# Side-chain swaps in a minibinder against ribosomal protein L29

The target was 50S ribosomal protein L29 from Bacillaceae.

Target sequence: MCKVASDLKNGLNLSEQTMDDLKARYHVLMKELKTAREAFQFERTSSVKMEMVYIIEELKNRKVKKEEQS

Starting binder: PSVIEWLIDKIIELLVAVQETDDKDEIVATFRARMKQIIEELEKMLGKKLKGLPDEAEEAAARMARMKDVDDIREYIFDVLEEFVDRVEKQEN

The two are predicted to dock like this:
């Protein structure tokens, strides 16, 4: 399962996006999650939640990296 | 930025903060503190009380405190915050 999650994360190019772009993407995904849940599209909700988790992990990693470089 | 855009930014900050530690007590305390601040600011922005939301946030925190697995707590926080945003959006009509 970690291999599949890692492959999806690499395909999203999260490291290439600005902080503002990642936050905007998170907002869009939250709206998609709401829509998918209301429509009982459980496979879609799982996919959306996974991408949202990856965004949060990327933002955390940037915060840690920034602290190490200062 | 709209109230919802501000809220999403605060939700992201909360989620990042709870990912920074594996200490259950710190995670629950962070959730409680940040949700209280978020609700207070939302009430100022909207000019009205958010009936039920403070009590629901505290009930969620109490449920988290009874969980054993930190990963389950983080997943639950994610779901609670998504529903919270939905409730705030509905109050704006």
């Amino acid at each position: 399962m970690c291999k599949v999650a890692s492959d999806l994360k690499n395909g999203l190019n999260l490291s290439e996006q600005t902080m503002d772009d990642l936050k905007a993407r998170y907002h869009v995904l939250m709206k998609e999650l709401k829509t998918a849940r209301e429509a009982f599209q459980f496979e879609r909700t799982s996919s959306v939640k996974m991408e949202m988790v990856y965004i949060i992990e990327e933002l955390k990693n940037r915060k840690v990296k920034k602290e190490e470089q200062s | 930025p709209s109230v919802i855009e501000w809220l999403i930014d605060k939700i992201i900050e909360l989620l990042v903060a709870v990912q920074e530690t594996d200490d259950k007590d710190e995670i629950v305390a962070t959730f409680r503190a940040r949700m209280k601040q978020i609700i207070e600011e939302l009430e100022k922005m909207l000019g009205k009380k958010l009936k039920g939301l403070p009590d629901e946030a505290e009930e969620a925190a109490a449920r988290m405190a009874r969980m054993k697995d930190v990963d389950d707590i983080r997943e639950y926080i994610f779901d609670v915050l998504e529903e919270f945003v939905d409730r705030v959006e509905k109050q704006e009509n």

All structures and effects on binding described here were computed predictions, not measurements.

## I12N/E75D

In the binder, I12 on helix 1 lay against target K23, Y26 and I56, while E75 on helix 4 formed a salt bridge with target K49. I12N/E75D seemed to diminish predicted affinity, so the starting binder remained the working design. The variant had no reliable pose. Lost nonpolar contact or a shorter acid could each have been responsible.

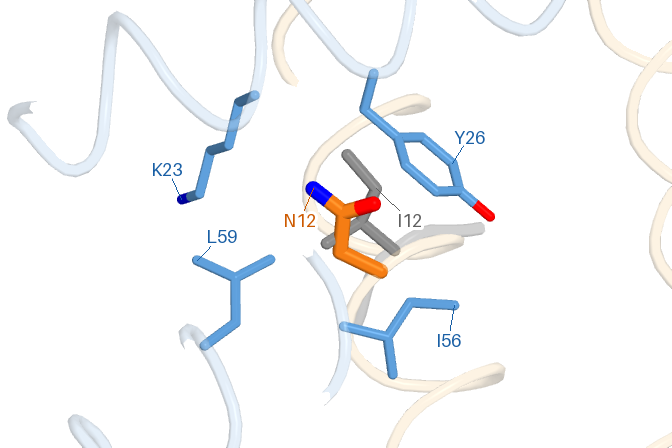
I12N beside target K23, Y26, I56 and L59, with the old side chain gray, the new one orange and target residues blue. In every panel, a dashed line is a polar contact in that particular model; the discussion ignores those that don't recur across predictions.

## I12H

Here binder I12, with its contacts to target K23, Y26 and I56, was swapped alone. For the I12H variant, predicted binding deteriorated, and the swap was dropped. Again no dependable pose emerged. Asparagine and histidine are both polar, which suggested that this patch preferred a hydrophobic partner.

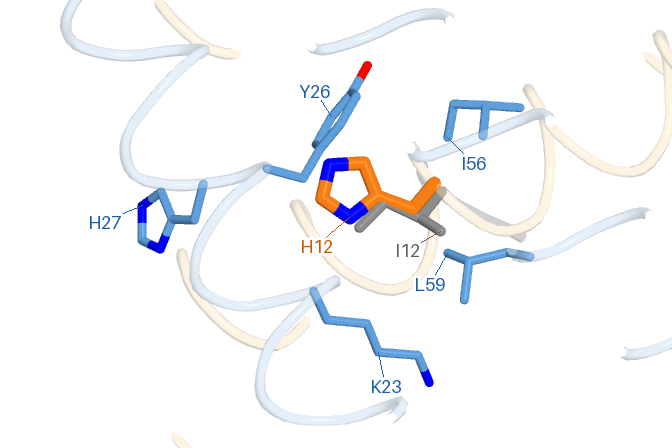
I12H, overlaid on the working design's pose, near target K23, Y26, H27, I56 and L59.

## E75W/K90R

Binder E75 paired with target K49, whereas binder K90 had no lasting target contact. When E75W/K90R was modeled, it appeared to enhance binding, and it became the working design. W75 rested on target M50 and V53, R90 made no stable contact, and binder D86 stopped packing against target K34. Covering nonpolar surface with a large ring was a plausible source of the gain, although neither swap was tested alone.

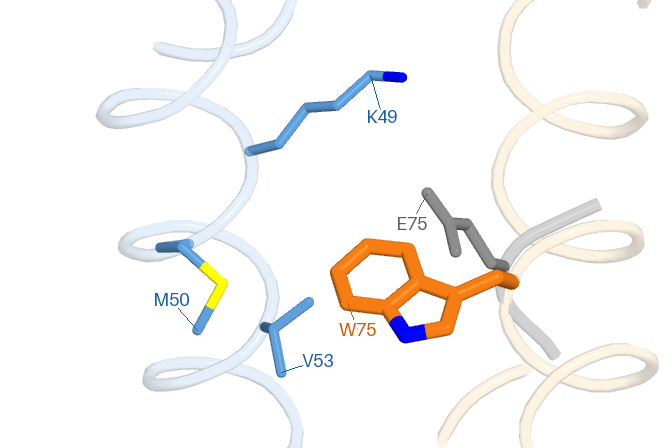
E75W beside target K49, M50 and V53.

## I8H/I11W

On binder helix 1, I8 touched target Y26, H27 and M30, and I11 only grazed Y26. The binder bearing I8H/I11W was predicted to underperform the working design by a wide margin and was discarded. It could not be placed with confidence. Histidine may have been too polar, or tryptophan too bulky.

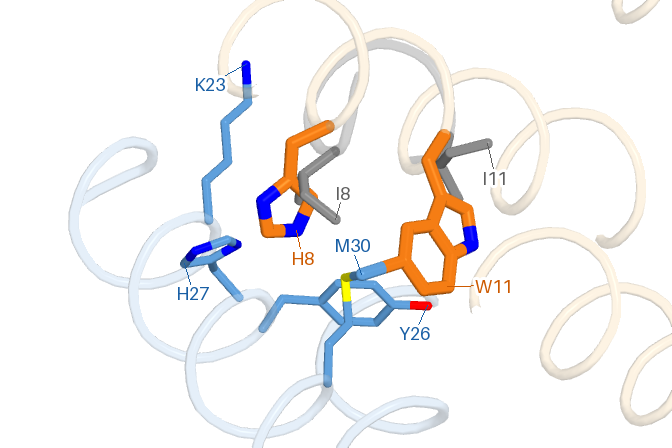
I8H/I11W near target K23, Y26, H27 and M30.

## L15Q

Binder L15 leaned on target I56. For the binder carrying L15Q, predicted association was strongly favored, making this the new working design. Q15 kept the I56 contact and added a hydrogen bond to target Y26. Nearby, binder I11 and I12 gained packing on target Y26 and L59, respectively, while I8 and E20 lost some. Glutamine probably suited the site because its methylenes can pack while its amide pairs with a tyrosine hydroxyl.

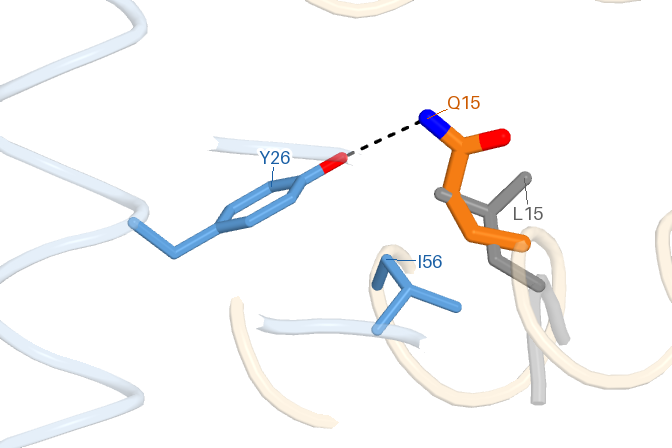
L15Q beside target Y26 and I56.

## W75H

Binder W75 now covered target S46, K49 and M50, with a backbone hydrogen bond to K49. W75H seemed to leave predicted affinity intact and was not adopted. H75 retained only the hydrogen bond, so tryptophan's broad packing was apparently dispensable in this design.

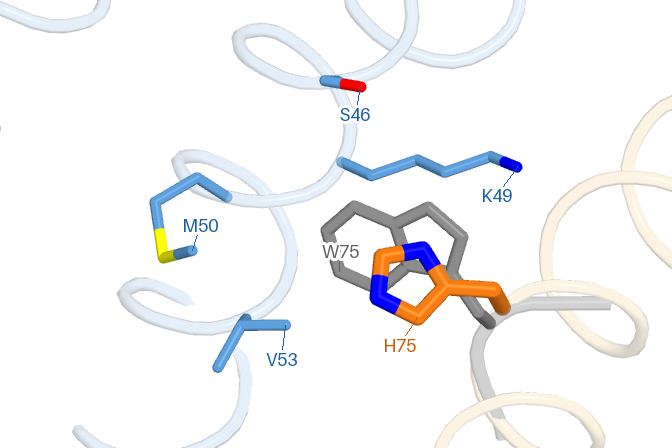
W75H near target S46, K49, M50 and V53.

## F78A

Binder F78, on helix 4, sat against target K49, M52 and V53. For the F78A variant, predicted binding persisted essentially unchanged, and F78 stayed. Alanine reached only K49, but helix 1 gained contacts, including a hydrogen bond from binder Q19 to target E57. These may have offset the missing ring.

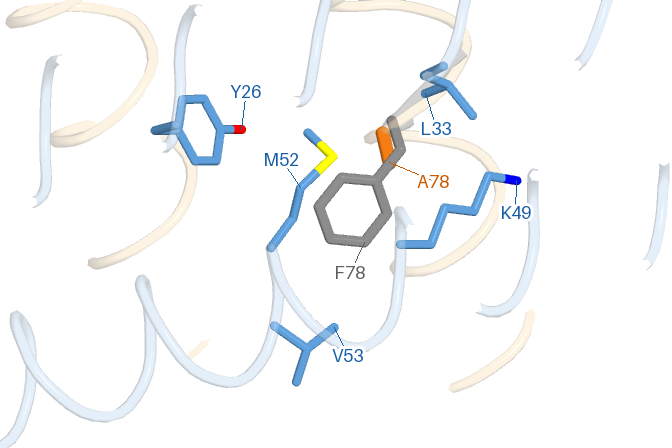
F78A among target Y26, L33, K49, M52 and V53.

## I8V/D86E

Binder I8 touched target H27, and binder D86 both packed and formed a salt bridge with target K34. In the model, I8V/D86E appeared to leave binding unaffected, and it was set aside. V8 still met H27, while E86 kept the packing without the salt bridge. Both swaps preserved side-chain character, which probably explained the tolerance.

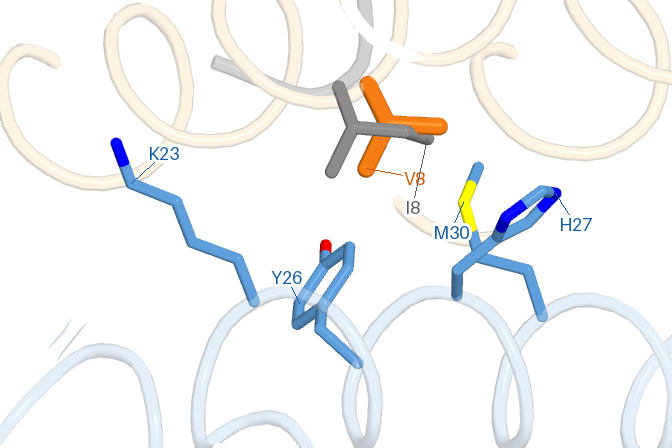
I8V near target K23, Y26, H27 and M30.

## E82R/E89K

On binder helix 4, E82 lay along target M30, L33 and K34 and formed a salt bridge with R37. Binder E89 hydrogen-bonded to target H27. The binder bearing E82R/E89K underperformed the working design in the prediction and was not kept. R82 preserved the packing but brought positive charge close to R37, and K89 merely brushed target K31. Repulsion from this basic surface was the likely cause, though the two reversals were not separated.

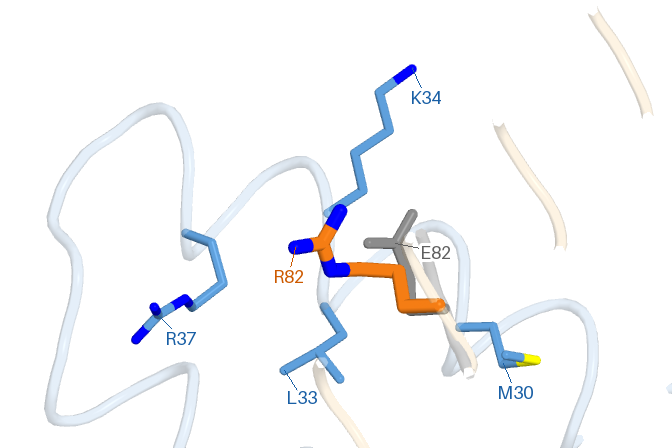
E82R beside target M30, L33, K34 and R37.

## Q19E/F78L

Binder Q19 rested on target I56, and binder F78 on target K49, M52 and V53. For the binder carrying Q19E/F78L, computed association was on par with the working design, which was retained. E19 only skimmed target I56 and K60, while L78 held K49 and M52. As with alanine, position 78 appeared to manage without a ring.

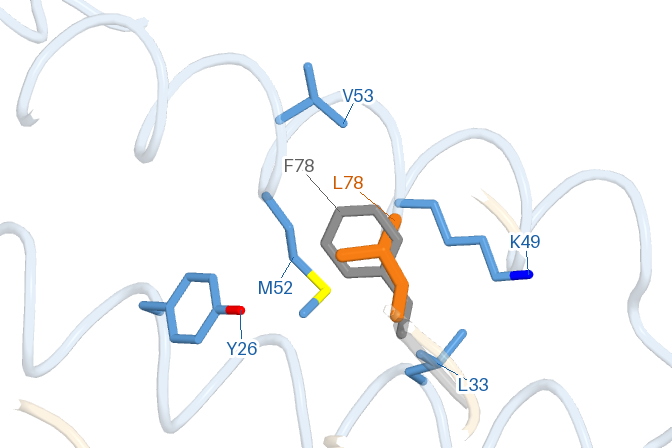
F78L among target Y26, L33, K49, M52 and V53.

## V16Y

Binder V16, on helix 1, contacted target I56 and K60. V16Y seemed to leave predicted affinity intact and was not carried forward. Tyrosine touched only K60, suggesting room for a larger side chain but little to gain from it.

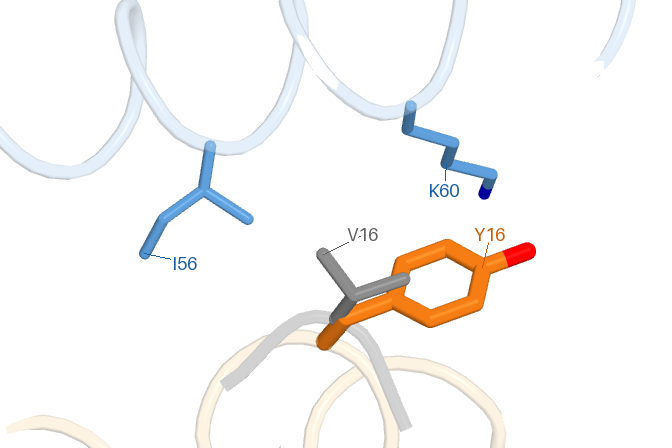
V16Y beside target I56 and K60.

## T30I/F78L

Binder T30, on helix 2, had no persistent target contact, while binder F78 met target K49, M52 and V53. For the T30I/F78L variant, predicted binding improved, and it became the working design. I30 likewise made no stable contact, L78 touched K49 and M52, and binder Q19 and E20 gained packing on target K60. The contacts did not clearly explain the gain. F78L had been neutral alongside Q19E, so T30I may have helped indirectly, or Q19E may have masked a benefit.

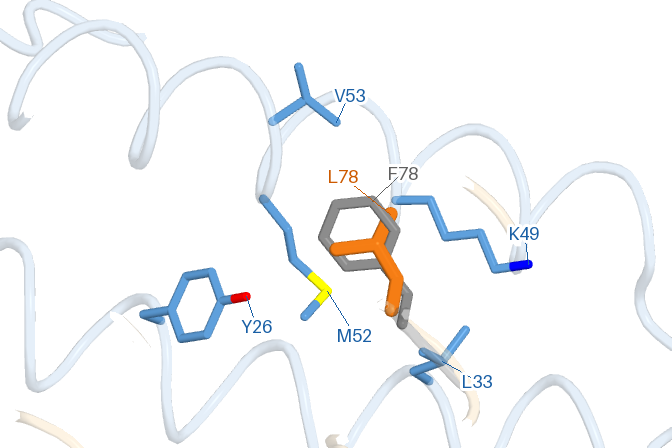
F78L, from the T30I/F78L variant, near target Y26, L33, K49, M52 and V53.

## Q15L/V85A

Binder Q15 hydrogen-bonded to target Y26 and touched I56, and binder V85 lay on target M30. Modeling Q15L/V85A indicated greatly impaired binding, and both swaps were rejected. L15 kept I56 but lost the hydrogen bond, while A85 scarcely reached M30. The decline mirrored the earlier gain from L15Q alone, supporting a role for the amide, although V85A may have added to it.

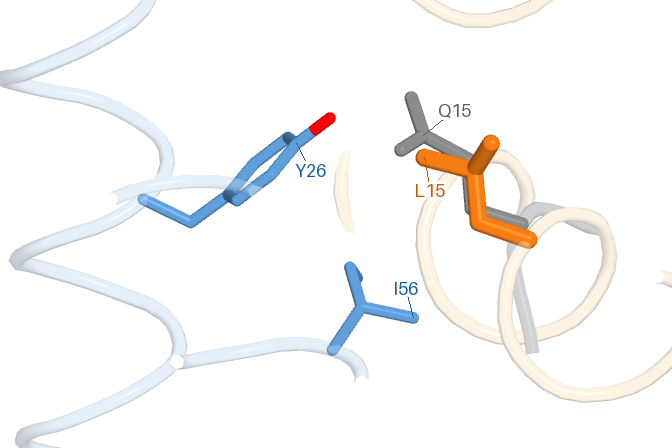
Q15L beside target Y26 and I56.

## E82A

Binder E82 spanned target M30, L33 and K34 and paired with R37. The binder bearing E82A was predicted to perform like the working design, and E82 was kept. Alanine touched only M30, while binder D79 gained packing on target R37. The E82 salt bridge thus seemed expendable, implying that E82R/E89K had suffered from something beyond its loss.

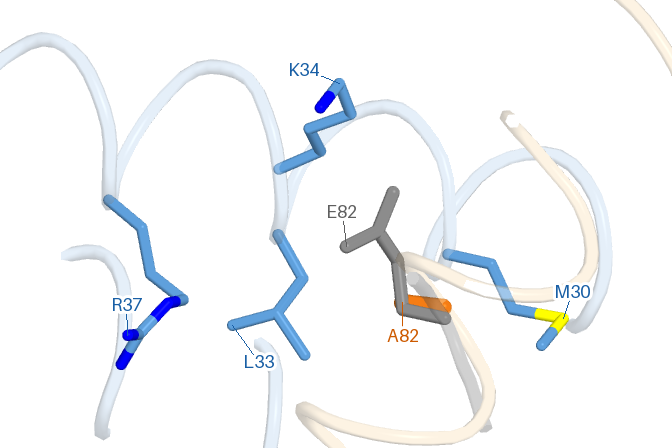
E82A beside target M30, L33, K34 and R37.

## E20L/E82A

Binder E20, on helix 1, touched target K60 and formed a salt bridge with K63, while binder E82 paired with target R37. For the binder carrying E20L/E82A, predicted association matched the working design, which stood. L20 kept K60 and A82 kept M30, but both salt bridges disappeared. Such ion pairs often contribute little when exposed to water, which may have applied here.

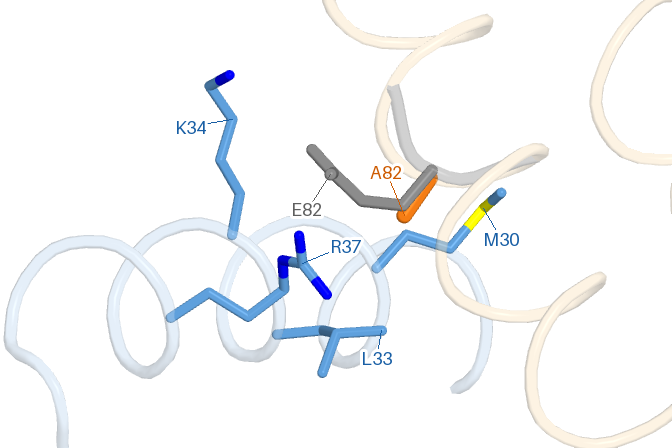
E82A, from the E20L/E82A variant, near target M30, L33, K34 and R37.

## E20M/W75F

Binder E20 contacted target K60 and K63, and binder W75 covered target S46, K49 and M50. E20M/W75F seemed to preserve predicted affinity and was not adopted. M20 lay on K60, and F75 on K49 and M50. As with histidine, a smaller ring apparently sufficed at position 75.

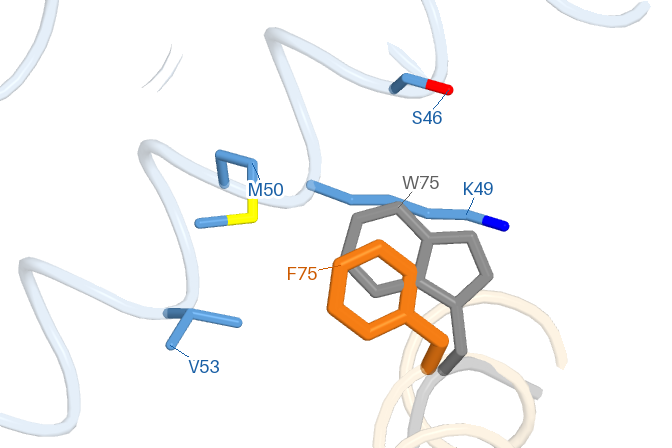
W75F near target S46, K49, M50 and V53.

## Q37E/D71A

Neither binder Q37, on helix 2, nor binder D71, on helix 4, was in steady contact with the target. For the Q37E/D71A variant, predicted binding stayed about the same, and the working design was unchanged. Neither new residue engaged the target, which probably explained the lack of effect.

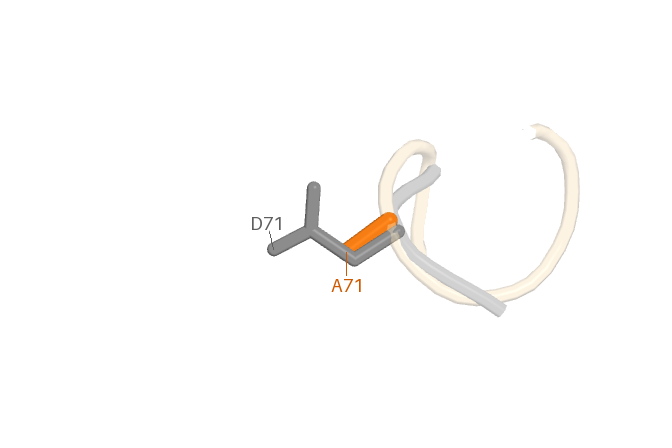
D71A, with no target residue close enough to be drawn.

## E82A/D86S

Binder E82 and D86 formed salt bridges with target R37 and K34, respectively. The modeled E82A/D86S pair appeared to leave binding unaffected and was not retained. A82 touched M30 and S86 touched K34, while binder E83 formed a new salt bridge with K34. Neighboring acids could apparently stand in for one another.

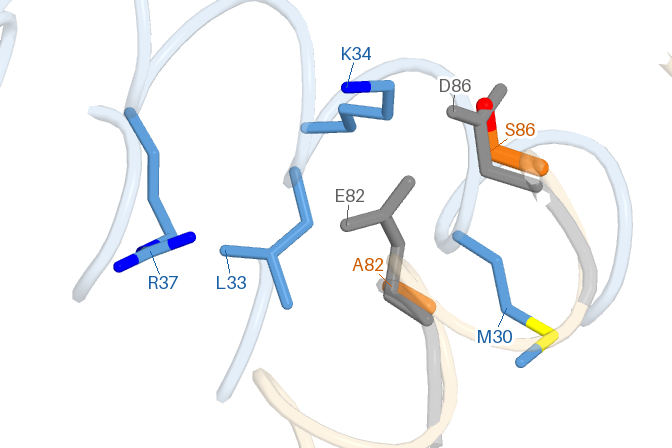
E82A/D86S beside target M30, L33, K34 and R37.

## What the predictions favored

The best design carried L15Q/T30I/E75W/F78L/K90R. It had a confidently modeled interface and was predicted to bind far better than the starting binder.

Final binder: PSVIEWLIDKIIELQVAVQETDDKDEIVAIFRARMKQIIEELEKMLGKKLKGLPDEAEEAAARMARMKDVDDIRWYILDVLEEFVDRVERQEN

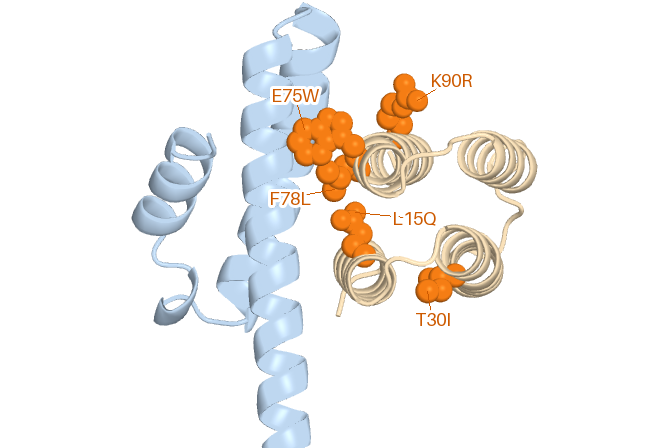
The final complex, with the target pale blue, the binder pale orange and side chains that differ from the start as orange spheres.

On binder helix 1, the predictions favored hydrophobic I12 against target K23, Y26 and I56, together with Q15, which packed on I56 and hydrogen-bonded to Y26. L15Q was the only improvement traced to a single swap. Position 8 accepted isoleucine or valine against target H27.

Binder helix 4 was more permissive. Tryptophan, phenylalanine and histidine served comparably at position 75, near target K49, and position 78 tolerated leucine or alanine. V85 supplied nonpolar contact with target M30, though its contribution was never isolated. Acids at binder positions 79, 82, 83, 86 and 89 complemented target K31, K34, R37 and K49, and those at 82 and 86 could be replaced by small neutral residues.

The predictions disfavored polar residues at binder position 12, leucine at 15, histidine at 8 combined with tryptophan at 11, and paired positive charges at 82 and 89 facing the target's basic surface.